A computed minibinder series against a PemK family protein

The target is a PemK family protein from Candidatus Wolfebacteria.

Target sequence: MKKGDIVLVSFPFTDFDNSKLRPAVVLISENNYGDVCLCFITSKIINGKDSIIINKNDNNFQKTGLKVDSTIRVGKIATLEKKIIVGKIGSISITHMKVLNKILREIFYL

Starting binder sequence: MKREFYFRFTFIYPKPDGKLEQRTVERKIYAEADEILKELLEIFREAREKYGPLYSVEVELLRRKR

Predicted starting complex, target first:
């Protein structure tokens, strides 16, 4: 599990979705304790400076494991244990990784 | 170069009845900008050790200082 991986997180209290699964992009994985920091993906299309839109028509969309147009909400960060991660479904493209890194630098003034 | 970050942390805990509870705190963090994600993981680990099981911590950056 590494930065840029797209994973499914099991959340038992998501509303009416029986899957209770939320996709997210891994930002950092701590090997010593099995903890992960990630940002969430939504199927809503959100134009914002802290957002990355993934179009299903993108050349590398198939590598993401996603099914619909989606938005990476880079500013919607969470920390959690790996045990609530169901599995990896894909990864973001090199192009989206560059945008992710730019947004992280802007958020944290790197 | 270390900077001061103000975060809102939302801690999500399991209750004995199986339902989840949220508690929100605002906390000041002084850290290197390129180490801030590691610091967030350390805060999560410390909270689990001090307060018991956590499901997750949601993190919102409120402001930054130079």
């Amino acid at each position: 599990m590494k930065k840029g991986d797209i994973v499914l997180v099991s959340f038992p209290f998501t509303d009416f979705d029986n899957s209770k699964l939320r996709p997210a992009v891994v930002l950092i994985s701590e090997n010593n304790y099995g903890d992960v920091c990630l940002c969430f993906i939504t199927s809503k299309i959100i134009n914002g400076k802290d957002s990355i839109i993934i179009n299903k028509n993108d050349n590398n969309f198939q590598k993401t494991g996603l099914k619909v147009d989606s938005t990476i909400r880079v500013g919607k960060i969470a920390t959690l244990e790996k045990k609530i991660i169901v599995g990896k479904i894909g990864s973001i493209s090199i192009t989206h990784m560059k945008v992710l890194n730019k947004i992280l630098r802007e958020i944290f003034y790197l | 170069m270390k900077r001061e970050f103000y975060f809102r942390f939302t801690f999500i805990y399991p209750k004995p009845d199986g339902k989840l509870e949220q508690r929100t705190v605002e906390r000041k963090i002084y850290a290197e900008a390129d180490e801030i994600l590691k610091e967030l993981l350390e805060i999560f680990r410390e909270a689990r050790e001090k307060y018991g099981p956590l499901y997750s911590v949601e993190v919102e950056l409120l402001r930054r200082k130079r």

Every structure and binding outcome below is a prediction drawn from modelled complexes of target and binder, not a measurement.

1. The first candidate changes three binder residues at once: R3M on strand 1, and F44S and R45V on the helix. Predicted affinity after R3M, F44S and R45V stands about level with that of the starting design, which therefore remains the baseline. In that baseline, binder R3 hydrogen-bonds to the backbone of target Y109 and packs against its ring; M3 keeps only the packing. Binder F44 lies against target D35, T79, L80 and E81, whereas S44 hydrogen-bonds to D35 and T79. Binder R45 stacks on target Y33, and V45 makes only slight contact there. Serine's polar contacts may make up for some of the lost aromatic surface, though the three effects can't be separated.

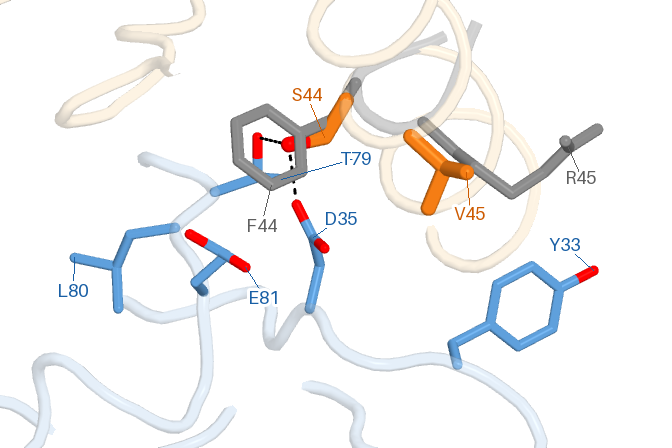
Close-up of F44S and R45V, with the old side chains in gray, the new ones in orange, and target residues Y33, D35, T79, L80 and E81 in blue. Each close-up shows one of several predicted models, with close polar atoms joined by dashes; a bond that most other predictions lack is treated as absent in the text.

2. The next candidate combines R3D, L40K and R64K, on strand 1, the helix and strand 3 of the binder. The R3D, L40K, R64K variant is predicted to bind the target far less tightly than the baseline, so none of the three is kept. In the baseline, R3 and R64 both hydrogen-bond to the target's tail: R3 to the backbone of Y109, R64 to the backbone of I107 and to Y109 itself. L40 sits lightly against target I77 and T79. The model gives no reliable placement for the variant, so its new contacts can't be read. One plausible factor is charge, since the mutations put a negative group at position 3 and a positive one where a greasy leucine had been.

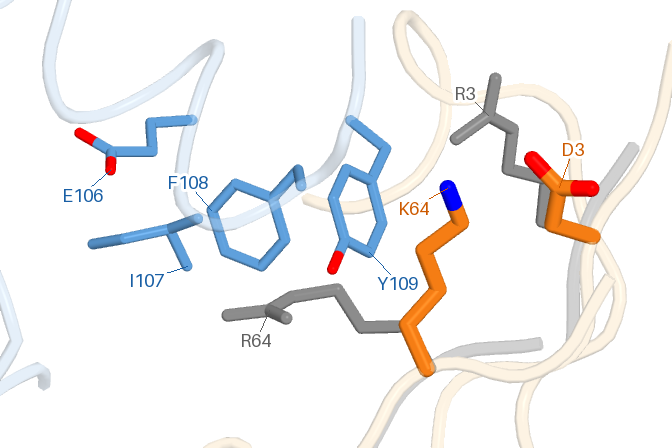
Close-up of R3D and R64K near target residues E106, I107, F108 and Y109, with the variant laid onto the earlier design's pose.

3. Two neighbors on binder strand 3 change here, L61F and R64L. The L61F, R64L variant should bind the target about as well as the baseline, by prediction, and the baseline stays put. Binder L61 packs against target I107 and F108; F61 keeps both and adds Y109. L64 still touches Y109 but gives up the arginine's hydrogen bonds and its contact with I107, and binder R3 also loses its packing on Y109. The larger aromatic surface at 61 may offset what is lost at 64.

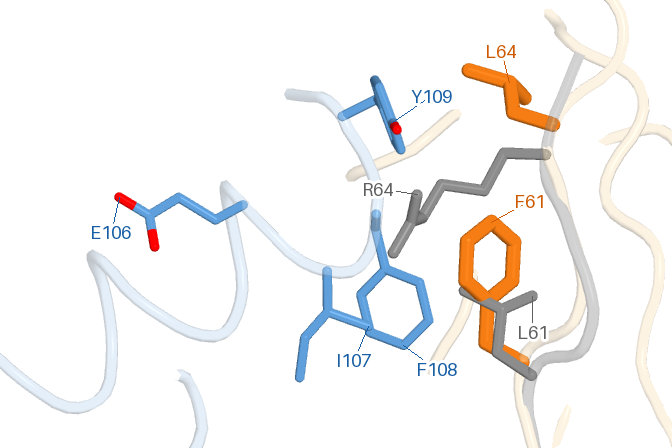
Close-up of L61F and R64L beside target residues E106, I107, F108 and Y109.

4. This candidate carries F5W on binder strand 1, R45E on the helix and R64L on strand 3. It is binding to the target that is predicted for the F5W, R45E, R64L variant, and the variant binds far less strongly than the baseline, which is retained. Baseline F5 packs on target F108, R45 on Y33, and R64 on the I107 and Y109 stretch. Again the variant has no dependable modelled pose, so the contacts can't say what failed. R64L was tolerated alongside L61F, which shifts suspicion toward the bulkier tryptophan or the reversed charge at 45, without deciding between them.

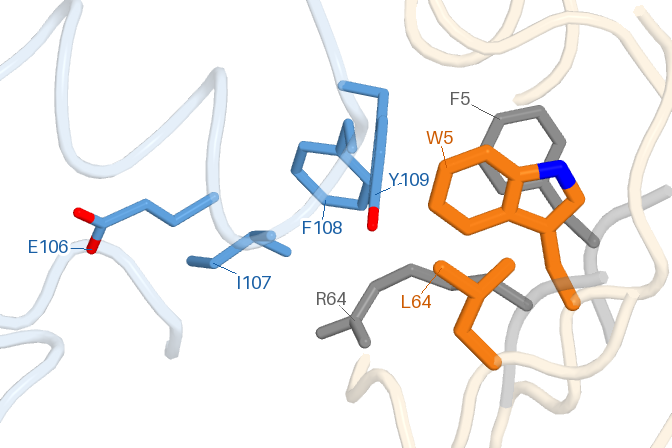
Close-up of F5W and R64L near target residues E106, I107, F108 and Y109.

5. A single mutation follows: L61I, on binder strand 3. The computed comment attached to L61I is that it seems not to matter much for binding, and the baseline is unchanged. Both leucine and isoleucine at this position pack against target I107 and F108. The two side chains are equally greasy and alike in size, which probably explains the near-equivalence.

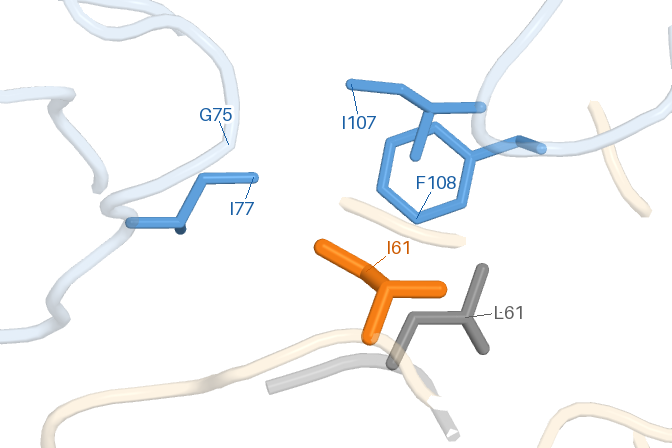
Close-up of L61I with target residues G75, I77, I107 and F108.

6. Another single mutation, V59S, falls on the same binder strand. The complex between the target and the V59S variant is predicted to bind more tightly than the baseline, so S59 is carried forward. Residue 59 pairs backbone to backbone with target I77, and that pairing survives. The valine side chain also packed on I77, and serine gives this up, while binder L40 now packs there instead. Elsewhere, L37 loses contact with F108 and L41 with T79, and R64 comes near target K49, a like charge. These contacts don't explain the gain; the most they show is that a small polar residue is compatible with the strand pairing.

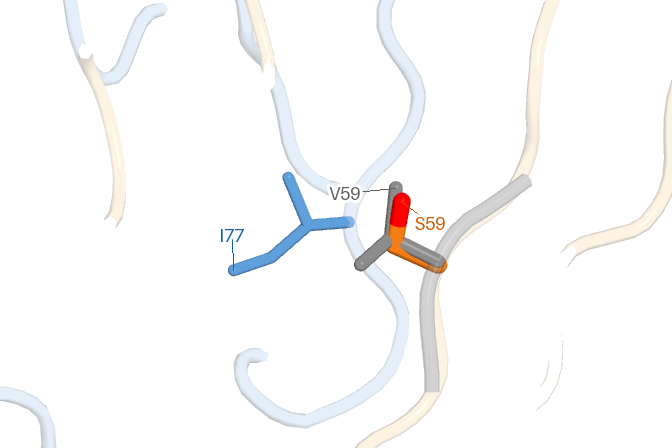
Close-up of V59S beside target residue I77.

7. On top of V59S, this candidate adds S56M and V57I, adjacent on binder strand 3. Predicted affinity after S56M and V57I stands above that of the baseline, and both mutations are adopted. Binder S56 touches only target L80, whereas M56 reaches F11, F40 and L80. Residue 57 keeps its backbone pairing with target T79 whether it is valine or isoleucine. The longer, greasier methionine likely contributes by covering more of this hydrophobic patch, although V57I came with it and can't be ruled out as a contributor.

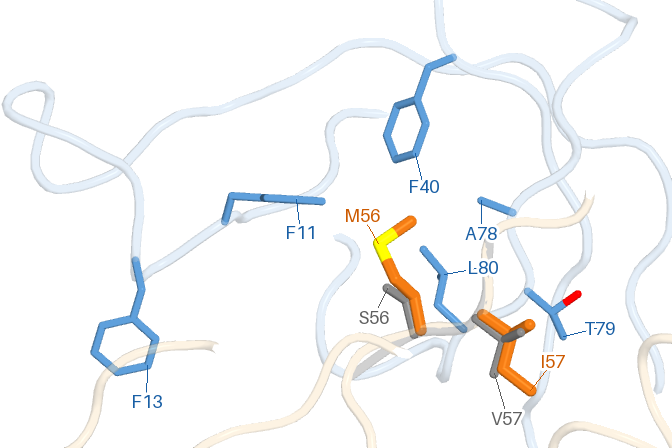
Close-up of S56M and V57I with target residues F11, F13, F40, A78, T79 and L80.

8. Three mutations are made together: A33W in the loop before the binder's helix, L40E on the helix, and S59I on strand 3. The A33W, L40E, S59I variant vs. the baseline: far weaker, by prediction, and all three are dropped. W33 trades the alanine's contact with target L110 for F108 and Y109. E40 keeps touching I77 and gains T79, including a hydrogen bond. I59 keeps its backbone pairing and packs on I77. Even so, binder K38, L41 and L61 each lose a contact, with I28, V36 and F108 respectively. A charged glutamate in place of leucine beside I77 is a reasonable suspect, but the bulky tryptophan is another.

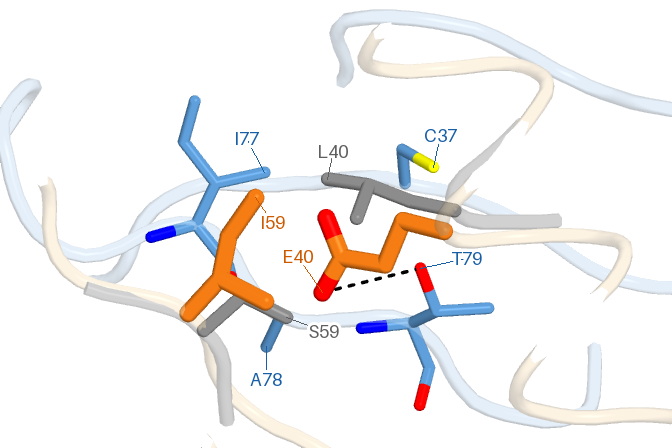
Close-up of L40E and S59I with target residues C37, I77, A78 and T79.

9. K38Y, on the binder's helix, is tried alone. The K38Y variant should bind the target about as well as the baseline, according to the model, so lysine stays. Both side chains pack on target I28. Binder R64 picks up a hydrogen bond to the backbone of E106, while L37 loses its contact with L27. Lysine's long hydrocarbon chain and tyrosine's ring can both cover a greasy isoleucine, which fits the small difference.

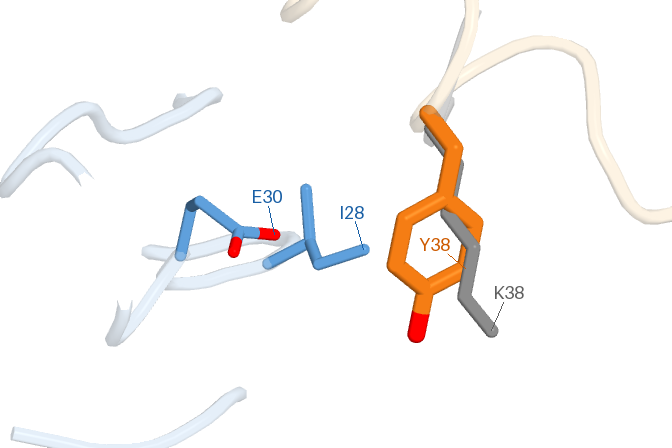
Close-up of K38Y near target residues I28 and E30.

10. This candidate joins A33D in the loop with S59L and E60Q on binder strand 3. It is binding to the target that is modelled for the A33D, S59L, E60Q variant, and the variant binds about as strongly as the baseline, which is kept. D33 loses the alanine's packing on target L110 and only grazes Y109, while neighboring binder D34 gains a backbone pairing with Y109. L59 holds its pairing with I77 and adds packing on I77 and A78, but L40 lets go of I77. Residue 60 makes only slight contact with G75 and K76 either way. The gains and losses may roughly cancel.

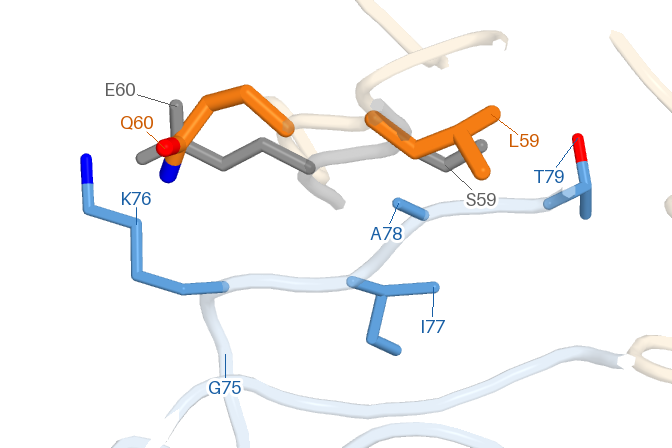
Close-up of S59L and E60Q with target residues G75, K76, I77, A78 and T79.

11. Y55F, on binder strand 3, removes one hydroxyl group. The predicted comment attached to Y55F is that it seems to make little difference to binding, and Y55 remains. In the current baseline model Y55 packs on target P12 without a hydrogen bond to the target, and F55 packs there too. Since the aromatic ring is what makes the contact, little is expected to change.

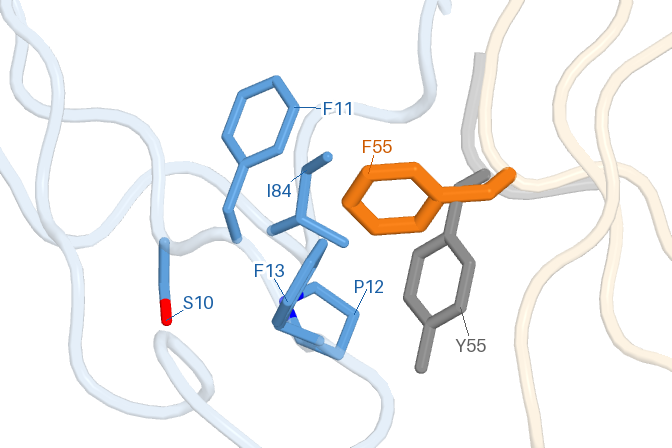
Close-up of Y55F with target residues S10, F11, P12, F13 and I84.

12. Two binder strand 3 residues become aromatic, S59F and R64Y. The complex between the target and the S59F, R64Y variant is predicted to bind less tightly than the baseline, and neither mutation is kept. F59 retains the backbone pairing with target I77 and packs on T79, but L40 loses I77. R64 had packed on target K49 despite the like charge; Y64 has no lasting contact with the target. Removing that charge clash might have been expected to help, so the contacts leave the result only partly explained.

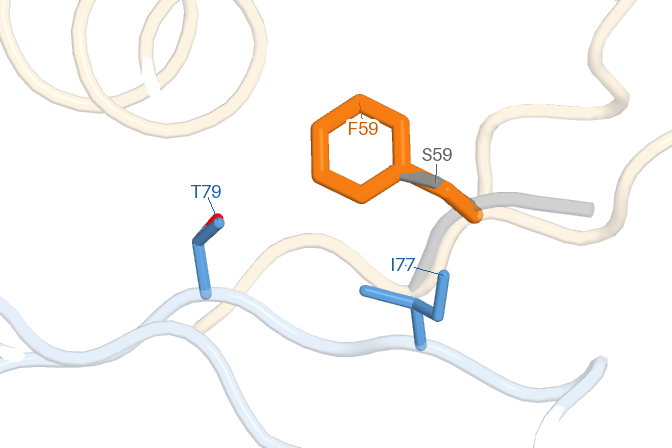
Close-up of S59F beside target residues I77 and T79.

13. The mutations here are F5L on binder strand 1, A33V in the loop and E60A on strand 3. Predicted affinity after F5L, A33V and E60A stands below that of the baseline, so the design is unchanged. Binder F5 packs on target F108, but L5 makes no lasting contact, and L61 loses F108 as well. V33 still packs on L110, and residue 60 is marginal in both versions. The loss of an aromatic ring facing F108 is the likeliest reason, though the mutations were not tested apart.

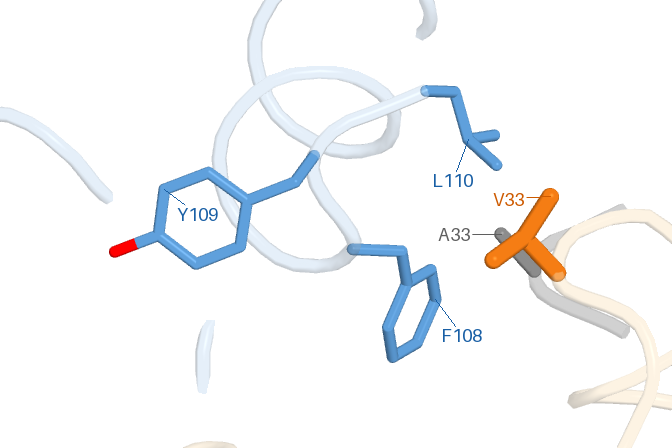
Close-up of A33V near target residues F108, Y109 and L110.

14. This candidate combines A33D, L37P on the binder's helix and Y55K on strand 3. The A33D, L37P, Y55K variant vs. the baseline: much weaker, as computed, and all three are discarded. L37 packs on target L27, I28 and I77; P37 keeps only I28 and picks up L110. K55 swaps the tyrosine's packing on P12 for faint contacts with L80, E81 and I84. D33 packs on Y109, and R64 gains hydrogen bonds to the backbones of E106 and I107, evidently not enough to compensate. A33D was tolerated in an earlier combination, so L37P and Y55K are the stronger suspects, proline being a poor fit within a helix.

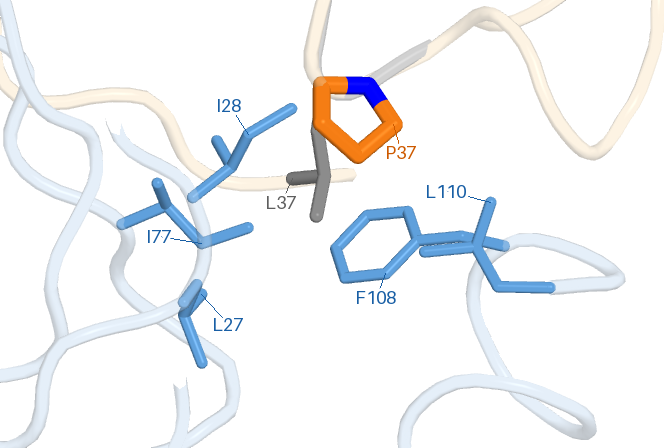
Close-up of L37P with target residues L27, I28, I77, F108 and L110.

15. G18S, on binder strand 2, is paired with L37A on the helix. The G18S, L37A variant should bind the target less tightly than the baseline, by prediction, and both residues revert. S18 only brushes target T14, where glycine had no steady contact. A37 keeps I28 but loses L27 and I77, while K38 loses I28 and L41 loses both I28 and V36. Alanine is probably too small to fill the space leucine occupies.

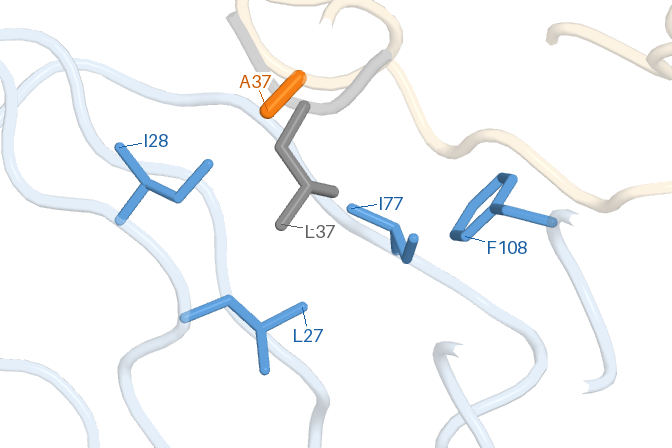
Close-up of L37A with target residues L27, I28, I77 and F108.

16. Three mutations come together: F5Y on binder strand 1, I29V on strand 2 and R63Y on strand 3. It is binding to the target that is computed for the F5Y, I29V, R63Y variant, and the variant binds more strongly than the baseline; all three are carried forward. Y5 keeps the packing on target F108 and adds a hydrogen bond from its side chain to the F108 backbone. Residue 29 has no steady target contact before or after, and Y63 loses the arginine's slight touch on Y109. The added polar contact at position 5 may well help, but the set was never split.

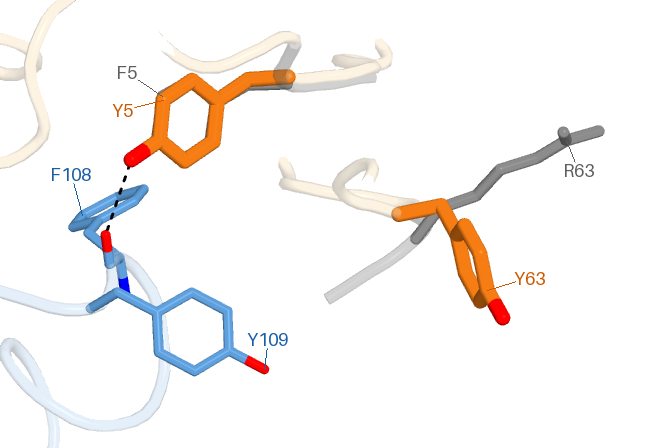
Close-up of F5Y and R63Y beside target residues F108 and Y109.

17. Y55F is tried again, now on the updated baseline. The predicted comment attached to this second Y55F is that it seems not to matter appreciably for binding, and tyrosine stays. This time Y55 does hydrogen-bond to the backbone of target S10, besides packing on P12 and I84. F55 loses that bond, keeps the packing and adds F11. The extra greasy contact may balance the lost polar one.

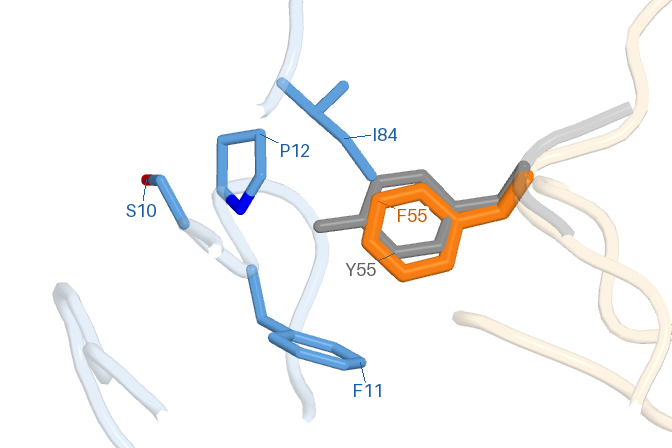
Close-up of Y55F with target residues S10, F11, P12 and I84.

The best design overall is the baseline reached with the sixteenth candidate. It carries F5Y, I29V, S56M, V57I, V59S and R63Y, and is predicted to bind far better than the starting design.

Final binder sequence: MKREYYFRFTFIYPKPDGKLEQRTVERKVYAEADEILKELLEIFREAREKYGPLYMIESELLYRKR

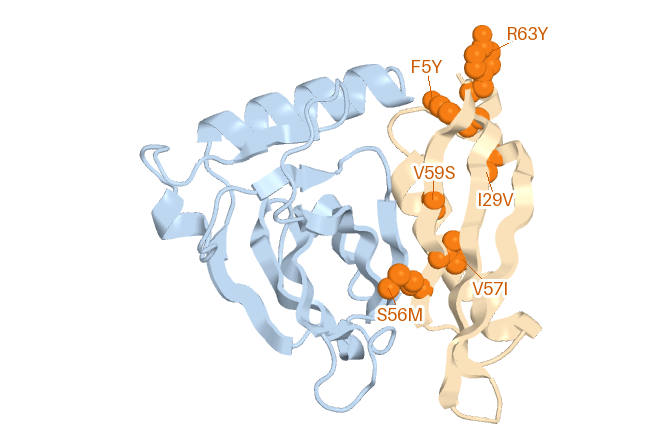
The whole final complex, with the target in pale blue, the binder in pale orange, and the side chains that differ from the start shown as orange spheres.

What the predictions favor for this target is a mostly greasy binder face with a few well-placed polar contacts. Near target F108, position 5 suits an aromatic residue of moderate size: tyrosine arrived in a stronger set, leucine and tryptophan in weaker ones. Position 61 needs a hydrophobic side chain, and leucine, isoleucine and, alongside R64L, phenylalanine all serve. On the helix, leucine at 37 covers target I28 and its neighbors, and both alanine and proline came with losses. Leucine at 40 is best left alone, as lysine and glutamate each appeared in much weaker combinations. Position 38 is more forgiving.

On strand 3, methionine at 56 covers target F11, F40 and L80, and the backbone pairings of 57 with T79 and 59 with I77 are worth preserving. Serine at 59 is the one change there shown to help by itself; larger greasy residues gave mixed results in combination. An aromatic ring at 55 is enough, with or without its hydroxyl, while lysine is doubtful. Arginine at 64 can hydrogen-bond to the target's tail, yet leucine was tolerated once, so its importance remains open. The main things to avoid are charges placed against the greasy patch, acidic residues at 3 or 45, and undersized or helix-breaking residues at 37. Most of these cautions rest on mutations made together, and single changes would be needed to confirm them.